An arginine in a surface loop is the most distinctive residue of this site on the archaeal 50S ribosomal protein L14e. It offers a binder a positive charge, a long aliphatic stem and a stretch of backbone available for hydrogen bonding.

Target sequence: MPAIEKGRVCVKIAGRESGEKCVILDVIDESFVEVVGTTIKNRRCNINHLEPLDQTVEVSDDIEAVKKELESL

The starting design is a helical minibinder of 75 residues: SLLEEMIDNSVDEFDKALDNLLNAGVRDESVYERILNEHVALLRKEFGGKSKVLADEAVKEMYRIAGSYIRVINQ

Structure prediction before any mutation:
Amino acid sequence: MPAIEKGRVCVKIAGRESGEKCVILDVIDESFVEVVGTTIKNRRCNINHLEPLDQTVEVSDDIEAVKKELESL
Amino acid sequence: SLLEEMIDNSVDEFDKALDNLLNAGVRDESVYERILNEHVALLRKEFGGKSKVLADEAVKEMYRIAGSYIRVINQ
Repeated sequence: MPAIEKGRVCVKIAGRESGEKCVILDVIDESFVEVVGTTIKNRRCNINHLEPLDQTVEVSDDIEAVKKELESL
Repeated sequence: SLLEEMIDNSVDEFDKALDNLLNAGVRDESVYERILNEHVALLRKEFGGKSKVLADEAVKEMYRIAGSYIRVINQ
């Protein structure tokens, strides 16, 4: 399984954005990460609610750049 | 439009309510269904008269959202 780490591209498996791709911005602890996606705001997400993909993107303070890179995949 | 934004916010509040249940470890499917039915009724009461089309679309989305949570708790 791909590692849960900053820059990991994931798919959300529950909620309004289920099926949406997102990027891990920060690993908060053993249960939670902060994520961002093209149609979502930054927010805390339980790791078990995500499916990690083989792709990663570069994470920077420029969230719009991160979203743009995610969209290019 | 303002109406679309208000409806969108209502669906977001519903999603947050279910997300809170999931994070709290609630695994009883009937609790999720009860919250769904309550929010659907409130959305139709508040917005159904203003736009039946937008309200029906929002209700459909709320059912899809609830389904995703129920699938996760049943894994």

The target's loop runs through Ile13, Ala14, Gly15 and Arg16 to Ser18, and its Phe32, Arg43, Asn46, Asn48 and His49 make up the rest of the site. The binder's first helix reaches from target Arg16 across to His49 and Phe32, while its third helix lies along the loop. Each round makes a pair of edits to the running best, which at first is the starting design. All structures and outcomes here come from computation, and none has been measured in an experiment.

## Round 1: N23D and S68T

Binder Asn23, in the first helix, rests against target Phe32. Binder Ser68, in the third, touches target Ala14 and hydrogen-bonds to the backbone of Gly15. With N23D and S68T, the design outperforms the start in silico and becomes the running best.

Asp23 now hydrogen-bonds to target Asn46. Thr68 keeps the serine's contacts and also meets target Ser18, which loses its hydrogen bond to binder Arg64. Threonine may help by adding a methyl group while preserving the hydroxyl, but either edit could supply the gain.

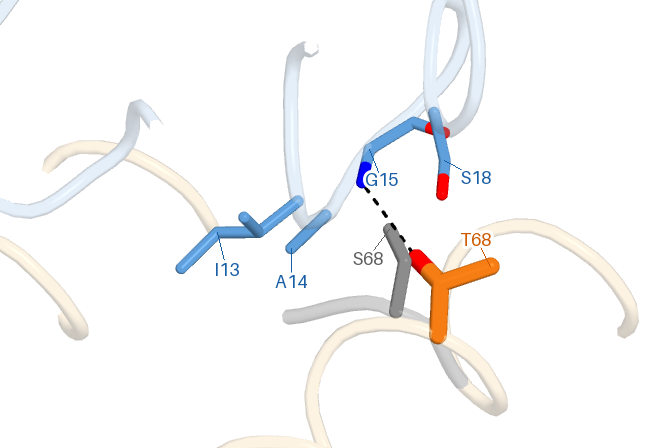
S68T beside target Ile13, Ala14, Gly15 and Ser18, with the old side chain in gray, the new one in orange and the target's residues in blue. Here and below, any dashes link polar atoms that lie close in one sampled model; the text goes by what most predictions agree on, which may be fewer bonds.

## Round 2: I65E and T68N

I65E replaces an isoleucine lying against target Gly15 and Arg16, and T68N replaces the threonine that contacts target Ala14, Gly15 and Ser18. By the model, this variant is far less likely to bind than the running best.

It cannot be placed reliably on the target, so its contacts are unknown. A carboxylate may be costly to bury against the loop, and asparagine may not reproduce threonine's fit.

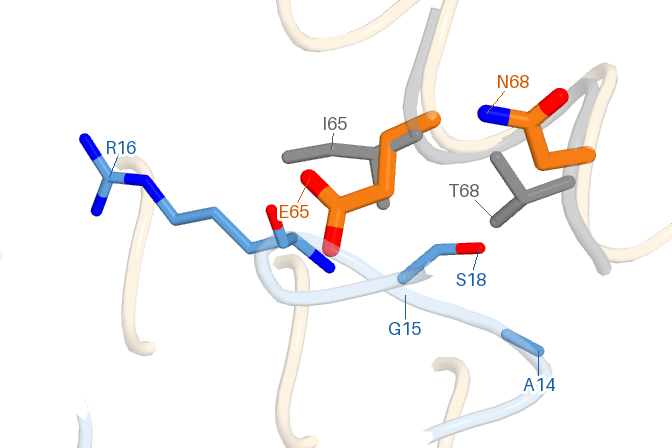
T68N and I65E laid onto the earlier design's pose, with target Ala14, Gly15, Arg16 and Ser18.

## Round 3: D8H and D15S

Binder Asp8 forms a salt bridge and a backbone hydrogen bond with target Arg16. Binder Asp15 lies against target Gly15 and Arg16 and bonds to the arginine's backbone. Together, D8H and D15S are predicted to be severely damaging.

No dependable arrangement of the complex emerges. Altering both of these partners of the arginine may disturb the fit around it, although that does not show either aspartate to be essential by itself.

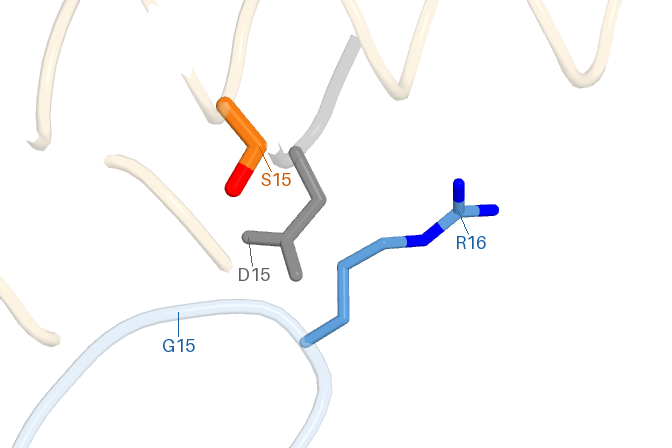
D15S next to target Gly15 and Arg16.

## Round 4: D23Q and T68I

D23Q changes the aspartate bonded to target Asn46, while T68I changes the threonine bonded to the backbone of target Gly15. The variant underperforms the running best by a wide margin in silico.

Its position on the target is uncertain. Isoleucine is branched like threonine but is larger and has no hydroxyl, so a lost hydrogen bond or crowding is plausible. The longer side chain at binder position 23 could also contribute.

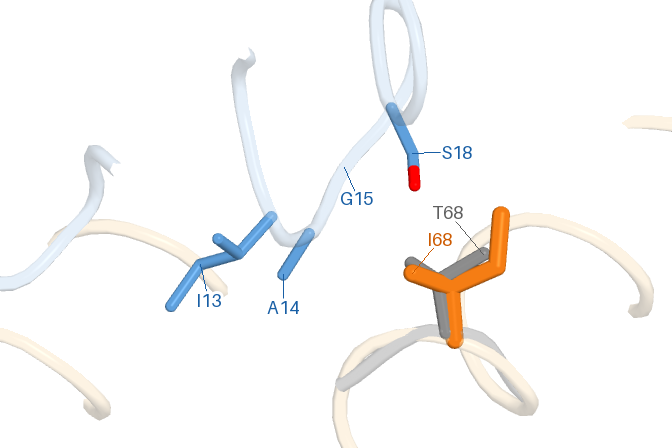
T68I laid onto the earlier design's pose, with target Ile13, Ala14, Gly15 and Ser18.

## Round 5: D19L and T68S

In the running best, Asp19 of the binder's first helix hydrogen-bonds to target His49. D19L makes this position nonpolar, and T68S restores the original serine beside target Ala14, Gly15 and Ser18. The model rates the pair less likely to bind.

There is no trustworthy structure to inspect. Leucine's side chain cannot hydrogen-bond to histidine, and serine lacks threonine's methyl group, so both edits may give something up.

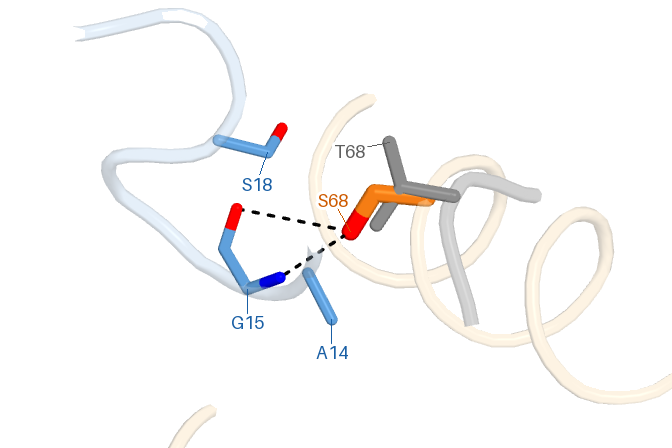
T68S with target Ala14, Gly15 and Ser18.

## Round 6: N20D and D23L

N20D alters a first-helix asparagine with no lasting target contact, and D23L replaces the hydrogen-bonding partner of target Asn46. In silico, the result underperforms the running best.

Asp20 likewise makes no steady contact. Leu23 leans on target Asn46, but the hydrogen bond is gone. The likely lesson is that this amide is better served by a short polar partner than by nonpolar contact, though the charge added at position 20 may matter too.

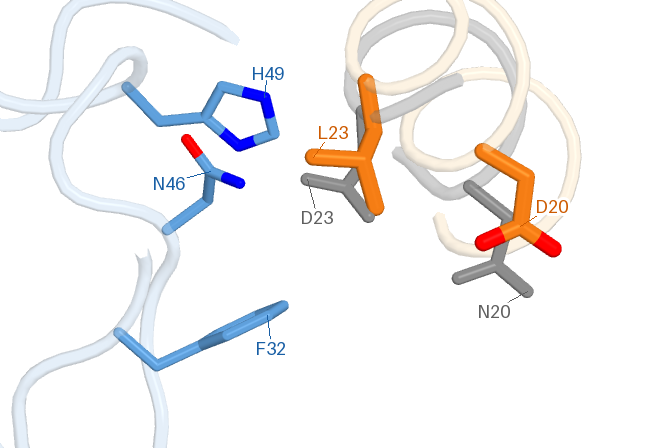
D23L and N20D with target Phe32, Asn46 and His49.

## Round 7: V11Y and R71H

Binder Val11, in the first helix, sits against target Arg16, and binder Arg71, in the third, only grazes target Ser18. The combination of V11Y and R71H is predicted to be damaging.

Tyr11 still meets the arginine, while His71 has no stable contact. Binder Asp8 also loses its backbone hydrogen bond to target Arg16, which suggests that the large ring disturbs the neighboring geometry.

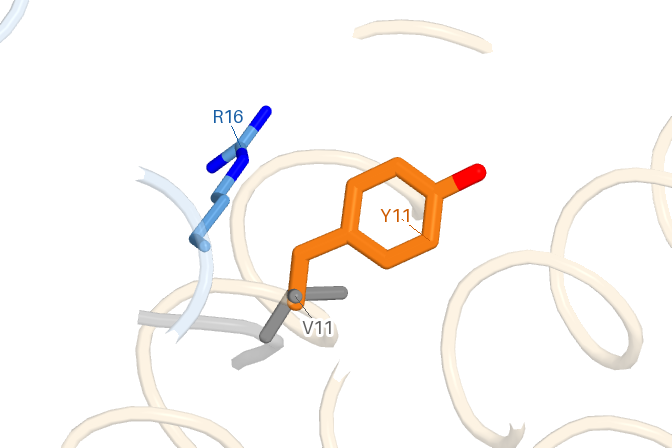
V11Y beside target Arg16.

## Round 8: D15W and L22Q

D15W puts tryptophan where aspartate meets target Gly15 and Arg16. L22Q replaces a first-helix leucine resting on target His49. This design is much less likely to bind, by the model, than the running best.

The prediction settles on no clear binding mode. An indole is probably hard to accommodate so close to the loop's backbone, but its effect cannot be separated from that of the glutamine.

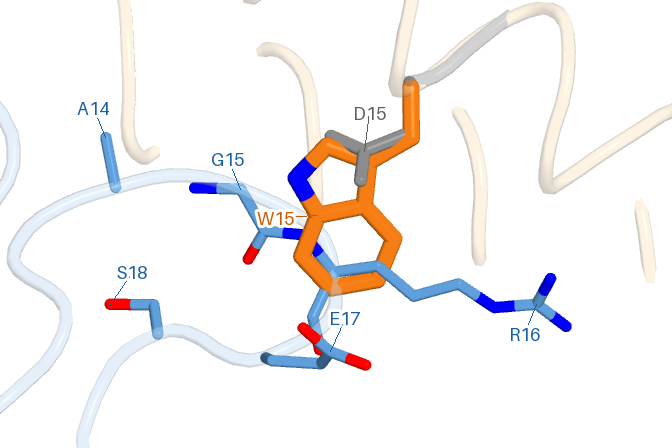
D15W laid onto the earlier design's pose, with the target's loop from Ala14 to Ser18.

## Round 9: D8V and L22F

D8V replaces the aspartate that pairs with target Arg16, and L22F exchanges the leucine on target His49 for an aromatic residue. The variant underperforms badly in silico.

Its placement is too uncertain for contacts to be read. Valine offers the arginine no polar side chain, and phenylalanine may be too bulky beside the histidine. Either could account for the loss.

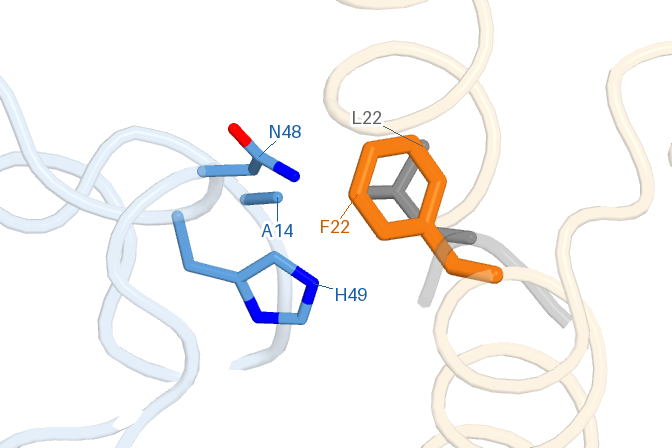
L22F with target Ala14, Asn48 and His49.

## Round 10: L22R and R64H

Binder Leu22 touches target His49, and Arg64 in the binder's third helix hydrogen-bonds to the backbone of target Arg16. L22R and R64H leave the design less likely to bind, by the model.

Arg22 still lies against His49, while His64 bonds to target Ser18 in place of the Arg16 backbone. Histidine may be too short to reach the old partner, and Arg22 brings in a charge without gaining a polar interaction.

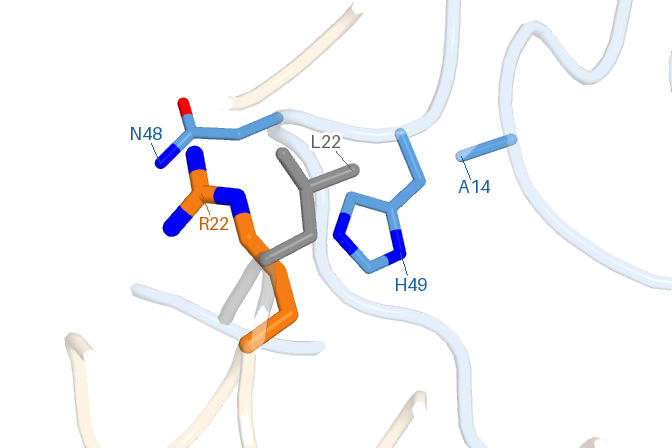
L22R with target Ala14, Asn48 and His49.

## Round 11: S30R and A66F

S30R lies in the binder's second helix and A66F in its third, and neither original residue is in steady contact with the target. The edits are predicted to be tolerated, with about the same result as the running best, and are not carried forward.

Neither Arg30 nor Phe66 engages the target. These large changes in size probably count for little because they fall outside the interface.

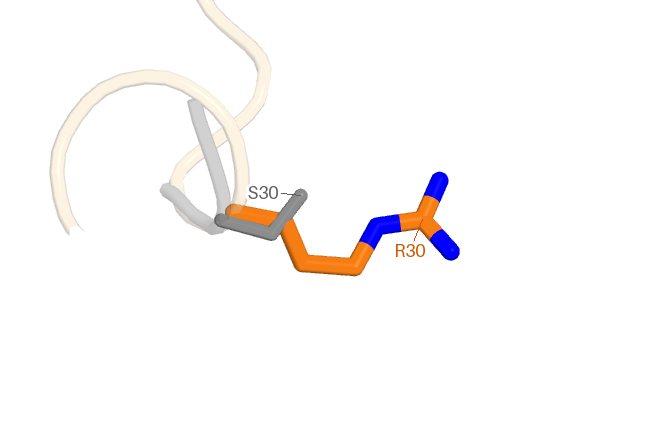
S30R, with no target residue near enough to be drawn.

## Round 12: I65Y and R71K

I65Y replaces the isoleucine against target Gly15 and Arg16, and R71K replaces the arginine that brushes target Ser18. The pair underperforms the running best in silico.

Tyr65 keeps the packing and adds a hydrogen bond to target Arg16, but binder Val11 loses its contact with that arginine. Lys71 has no steady partner. The tyrosine may gain its bond at the expense of the surrounding fit, so an added interaction need not be an improvement.

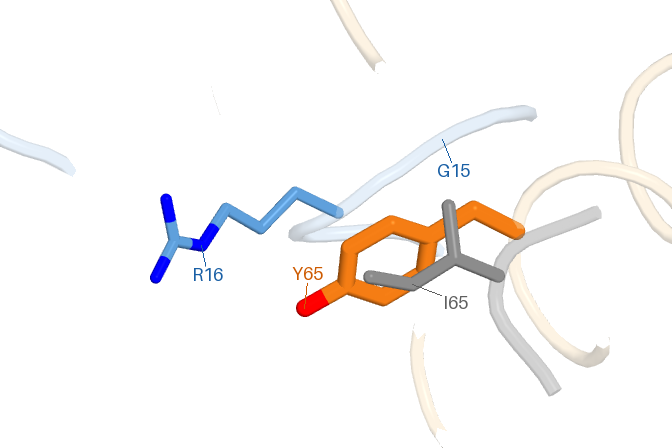
I65Y beside target Gly15 and Arg16.

## Round 13: D23V and V72A

Binder Asp23 bonds to target Asn46, and Val72, near the end of the binder's third helix, packs against target Ile13. The prediction for D23V with V72A is that they are damaging.

Val23 only skims target His49, and Ala72 makes faint contact with target Ile13 and Ala14. The loss plausibly reflects a missing hydrogen bond, thinner hydrophobic packing or both.

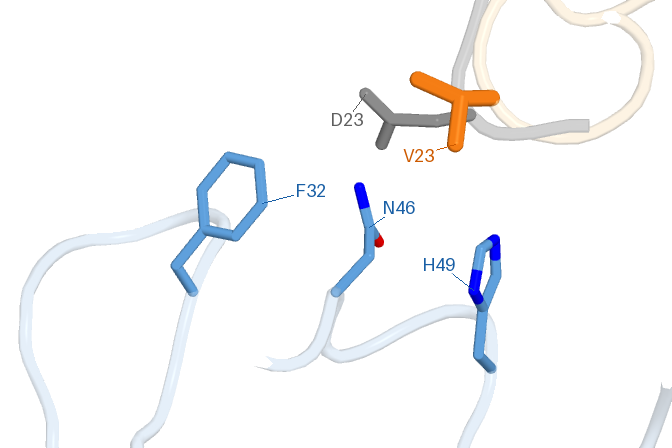
D23V with target Phe32, Asn46 and His49.

## Round 14: V11N and T68N

V11N places an amide where valine meets target Arg16, and T68N places another where threonine meets target Ala14, Gly15 and Ser18. The model finds this variant less likely to bind than the running best.

The complex has no reliable geometry. Position 11 may need a nonpolar surface for the arginine's stem. Asn68 appears in a losing pair, as it does in round 2, which suggests a poor fit without proving one.

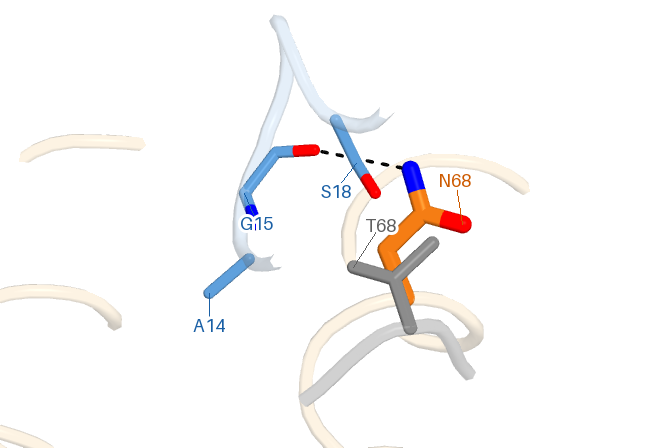
T68N with target Ala14, Gly15 and Ser18.

## Round 15: D15N and L22K

D15N neutralizes the aspartate at target Gly15 and Arg16, and L22K puts lysine in place of the leucine on target His49. Together they are predicted to be highly damaging.

No contacts can be assigned with confidence. Both edits make the binder more positive, which may be unfavorable at a site bearing arginines, and the long lysine may fit poorly beside the histidine.

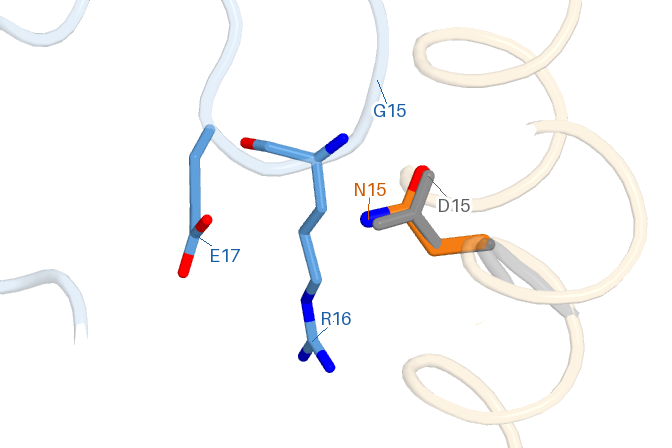
D15N laid onto the earlier design's pose, with target Gly15, Arg16 and Glu17.

## Round 16: V11I and L22N

V11I adds a carbon to the side chain against target Arg16, and L22N swaps the leucine on target His49 for a short amide. The variant greatly outperforms the running best in silico, and both edits are carried forward.

Ile11 maintains the packing on the arginine, while Asn22 both touches His49 and hydrogen-bonds to it. Isoleucine may fill the space better without the bulk of tyrosine, and asparagine seems to have a suitable reach for the imidazole. The share owed to each edit is unknown.

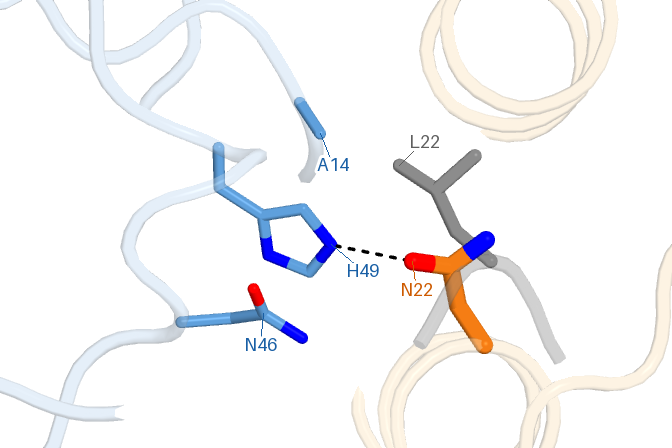
L22N with target Ala14, Asn46 and His49.

## Round 17: D8S and D19E

Binder Asp8 still has its salt bridge and backbone hydrogen bond to target Arg16, while binder Asp19 now has only glancing contact with target His49. D8S and D19E are predicted to be advantageous, and this design becomes the running best.

Ser8 keeps the backbone bond and replaces the salt bridge with a hydrogen bond to Arg16. Glu19 forms a salt bridge with target Arg43, probably thanks to its extra methylene. Binder Lys16 also ends up near Arg43, a meeting of like charges that the gains apparently outweigh.

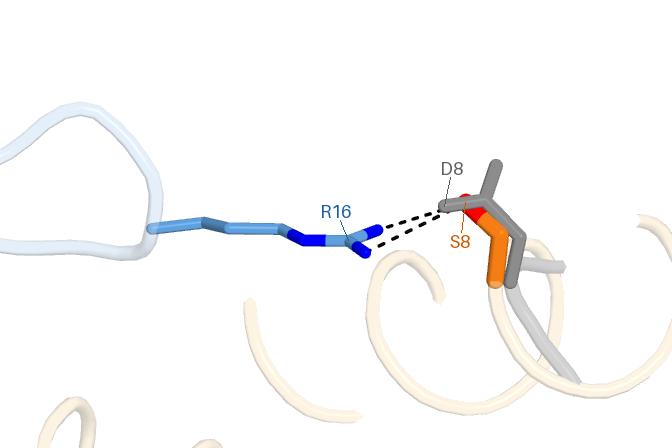
D8S beside target Arg16.

## Round 18: D15S and N22S

D15S shortens the residue lying on target Gly15 and Arg16, and N22S shortens the partner of target His49. In silico the variant performs about level with the running best, which stays unchanged.

Ser15 retains the hydrogen bond to the Arg16 backbone, and Ser22 the one to His49. Both lose their packing, while binder Tyr69 gains contact with His49. The hydrogen bonds may therefore matter more than bulk here. Since D15S is tolerated in this setting, the loss in round 3 may owe more to His8 or to the different background.

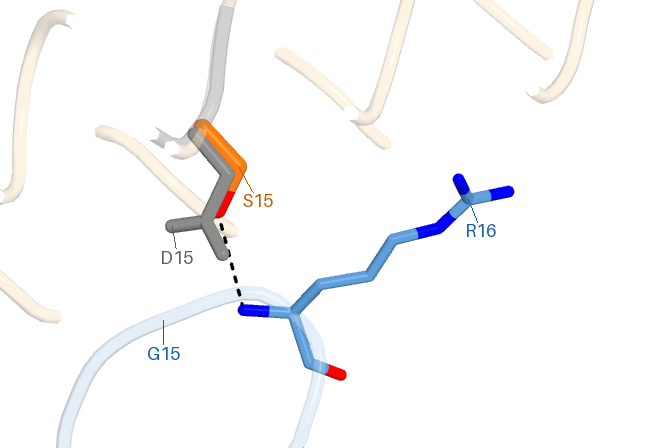
D15S with target Gly15 and Arg16.

## Round 19: R64L and Y69L

R64L replaces the arginine bonded to the backbone of target Arg16, and Y69L replaces a third-helix tyrosine covering target Ala14 and Gly15. By the model, the variant is far less likely to bind than the running best.

Leu64 makes no lasting contact, and Leu69 reaches only Ala14. Binder Glu61 gains a salt bridge with target Arg16, but target Arg43 loses both its salt bridge to binder Glu19 and its closeness to binder Lys16. Changes on the first helix suggest that a looser hold on the loop shifts the whole binder.

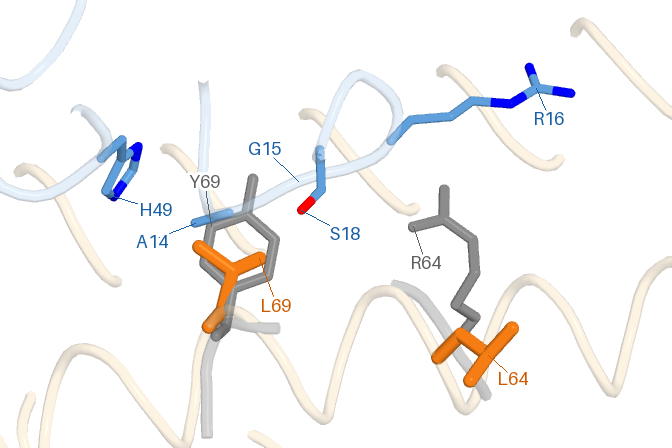
Y69L and R64L with target Ala14, Gly15, Arg16, Ser18 and His49.

## The final design and the site's preferences

The overall best is the design from round 17: SLLEEMISNSIDEFDKALENLNDAGVRDESVYERILNEHVALLRKEFGGKSKVLADEAVKEMYRIAGTYIRVINQ

It carries D8S, V11I, D19E, L22N, N23D and S68T. It far outperforms the starting design in silico, and its interface is predicted with confidence.

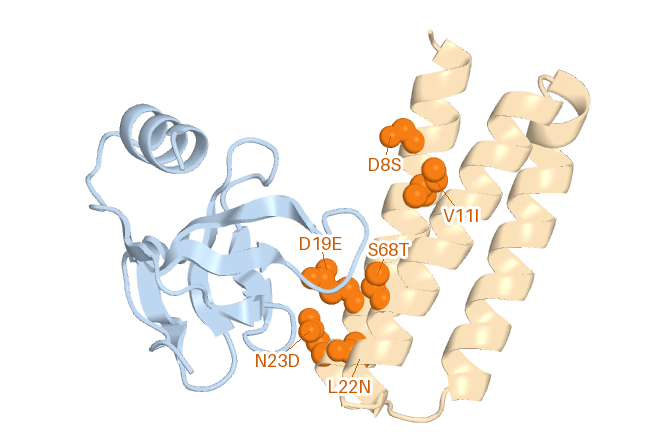
The final complex, with the target in pale blue, the binder in pale orange and the side chains that differ from the start as orange spheres.

Because the edits come in pairs, the preferences of single positions are inferences. The predictions favor a binder that surrounds target Arg16 with mixed chemistry: a small polar residue at position 8, aliphatic side chains such as isoleucine at 11 and 65, a salt bridge from Asp12, and hydrogen bonds to the target's backbone from Arg64 and from aspartate or serine at 15. Along the rest of the loop, they favor binder Thr68 bonding to the backbone of target Gly15, Tyr69 covering target Ala14 and Gly15, and Val72 against target Ile13 and His49.

Across the remainder of the site, the predictions favor polar partners of suitable length: glutamate at binder position 19 for target Arg43, asparagine or serine at 22 for target His49, and aspartate at 23 for target Asn46, with Phe32 alongside. They disfavor designs with large aromatic rings at binder positions 11, 15 or 65, long or bulky side chains at 22, or nonpolar replacements at 8, 19, 23, 64 or 68. The best predicted fit combines close packing around the target's loop with polar groups that just reach their partners.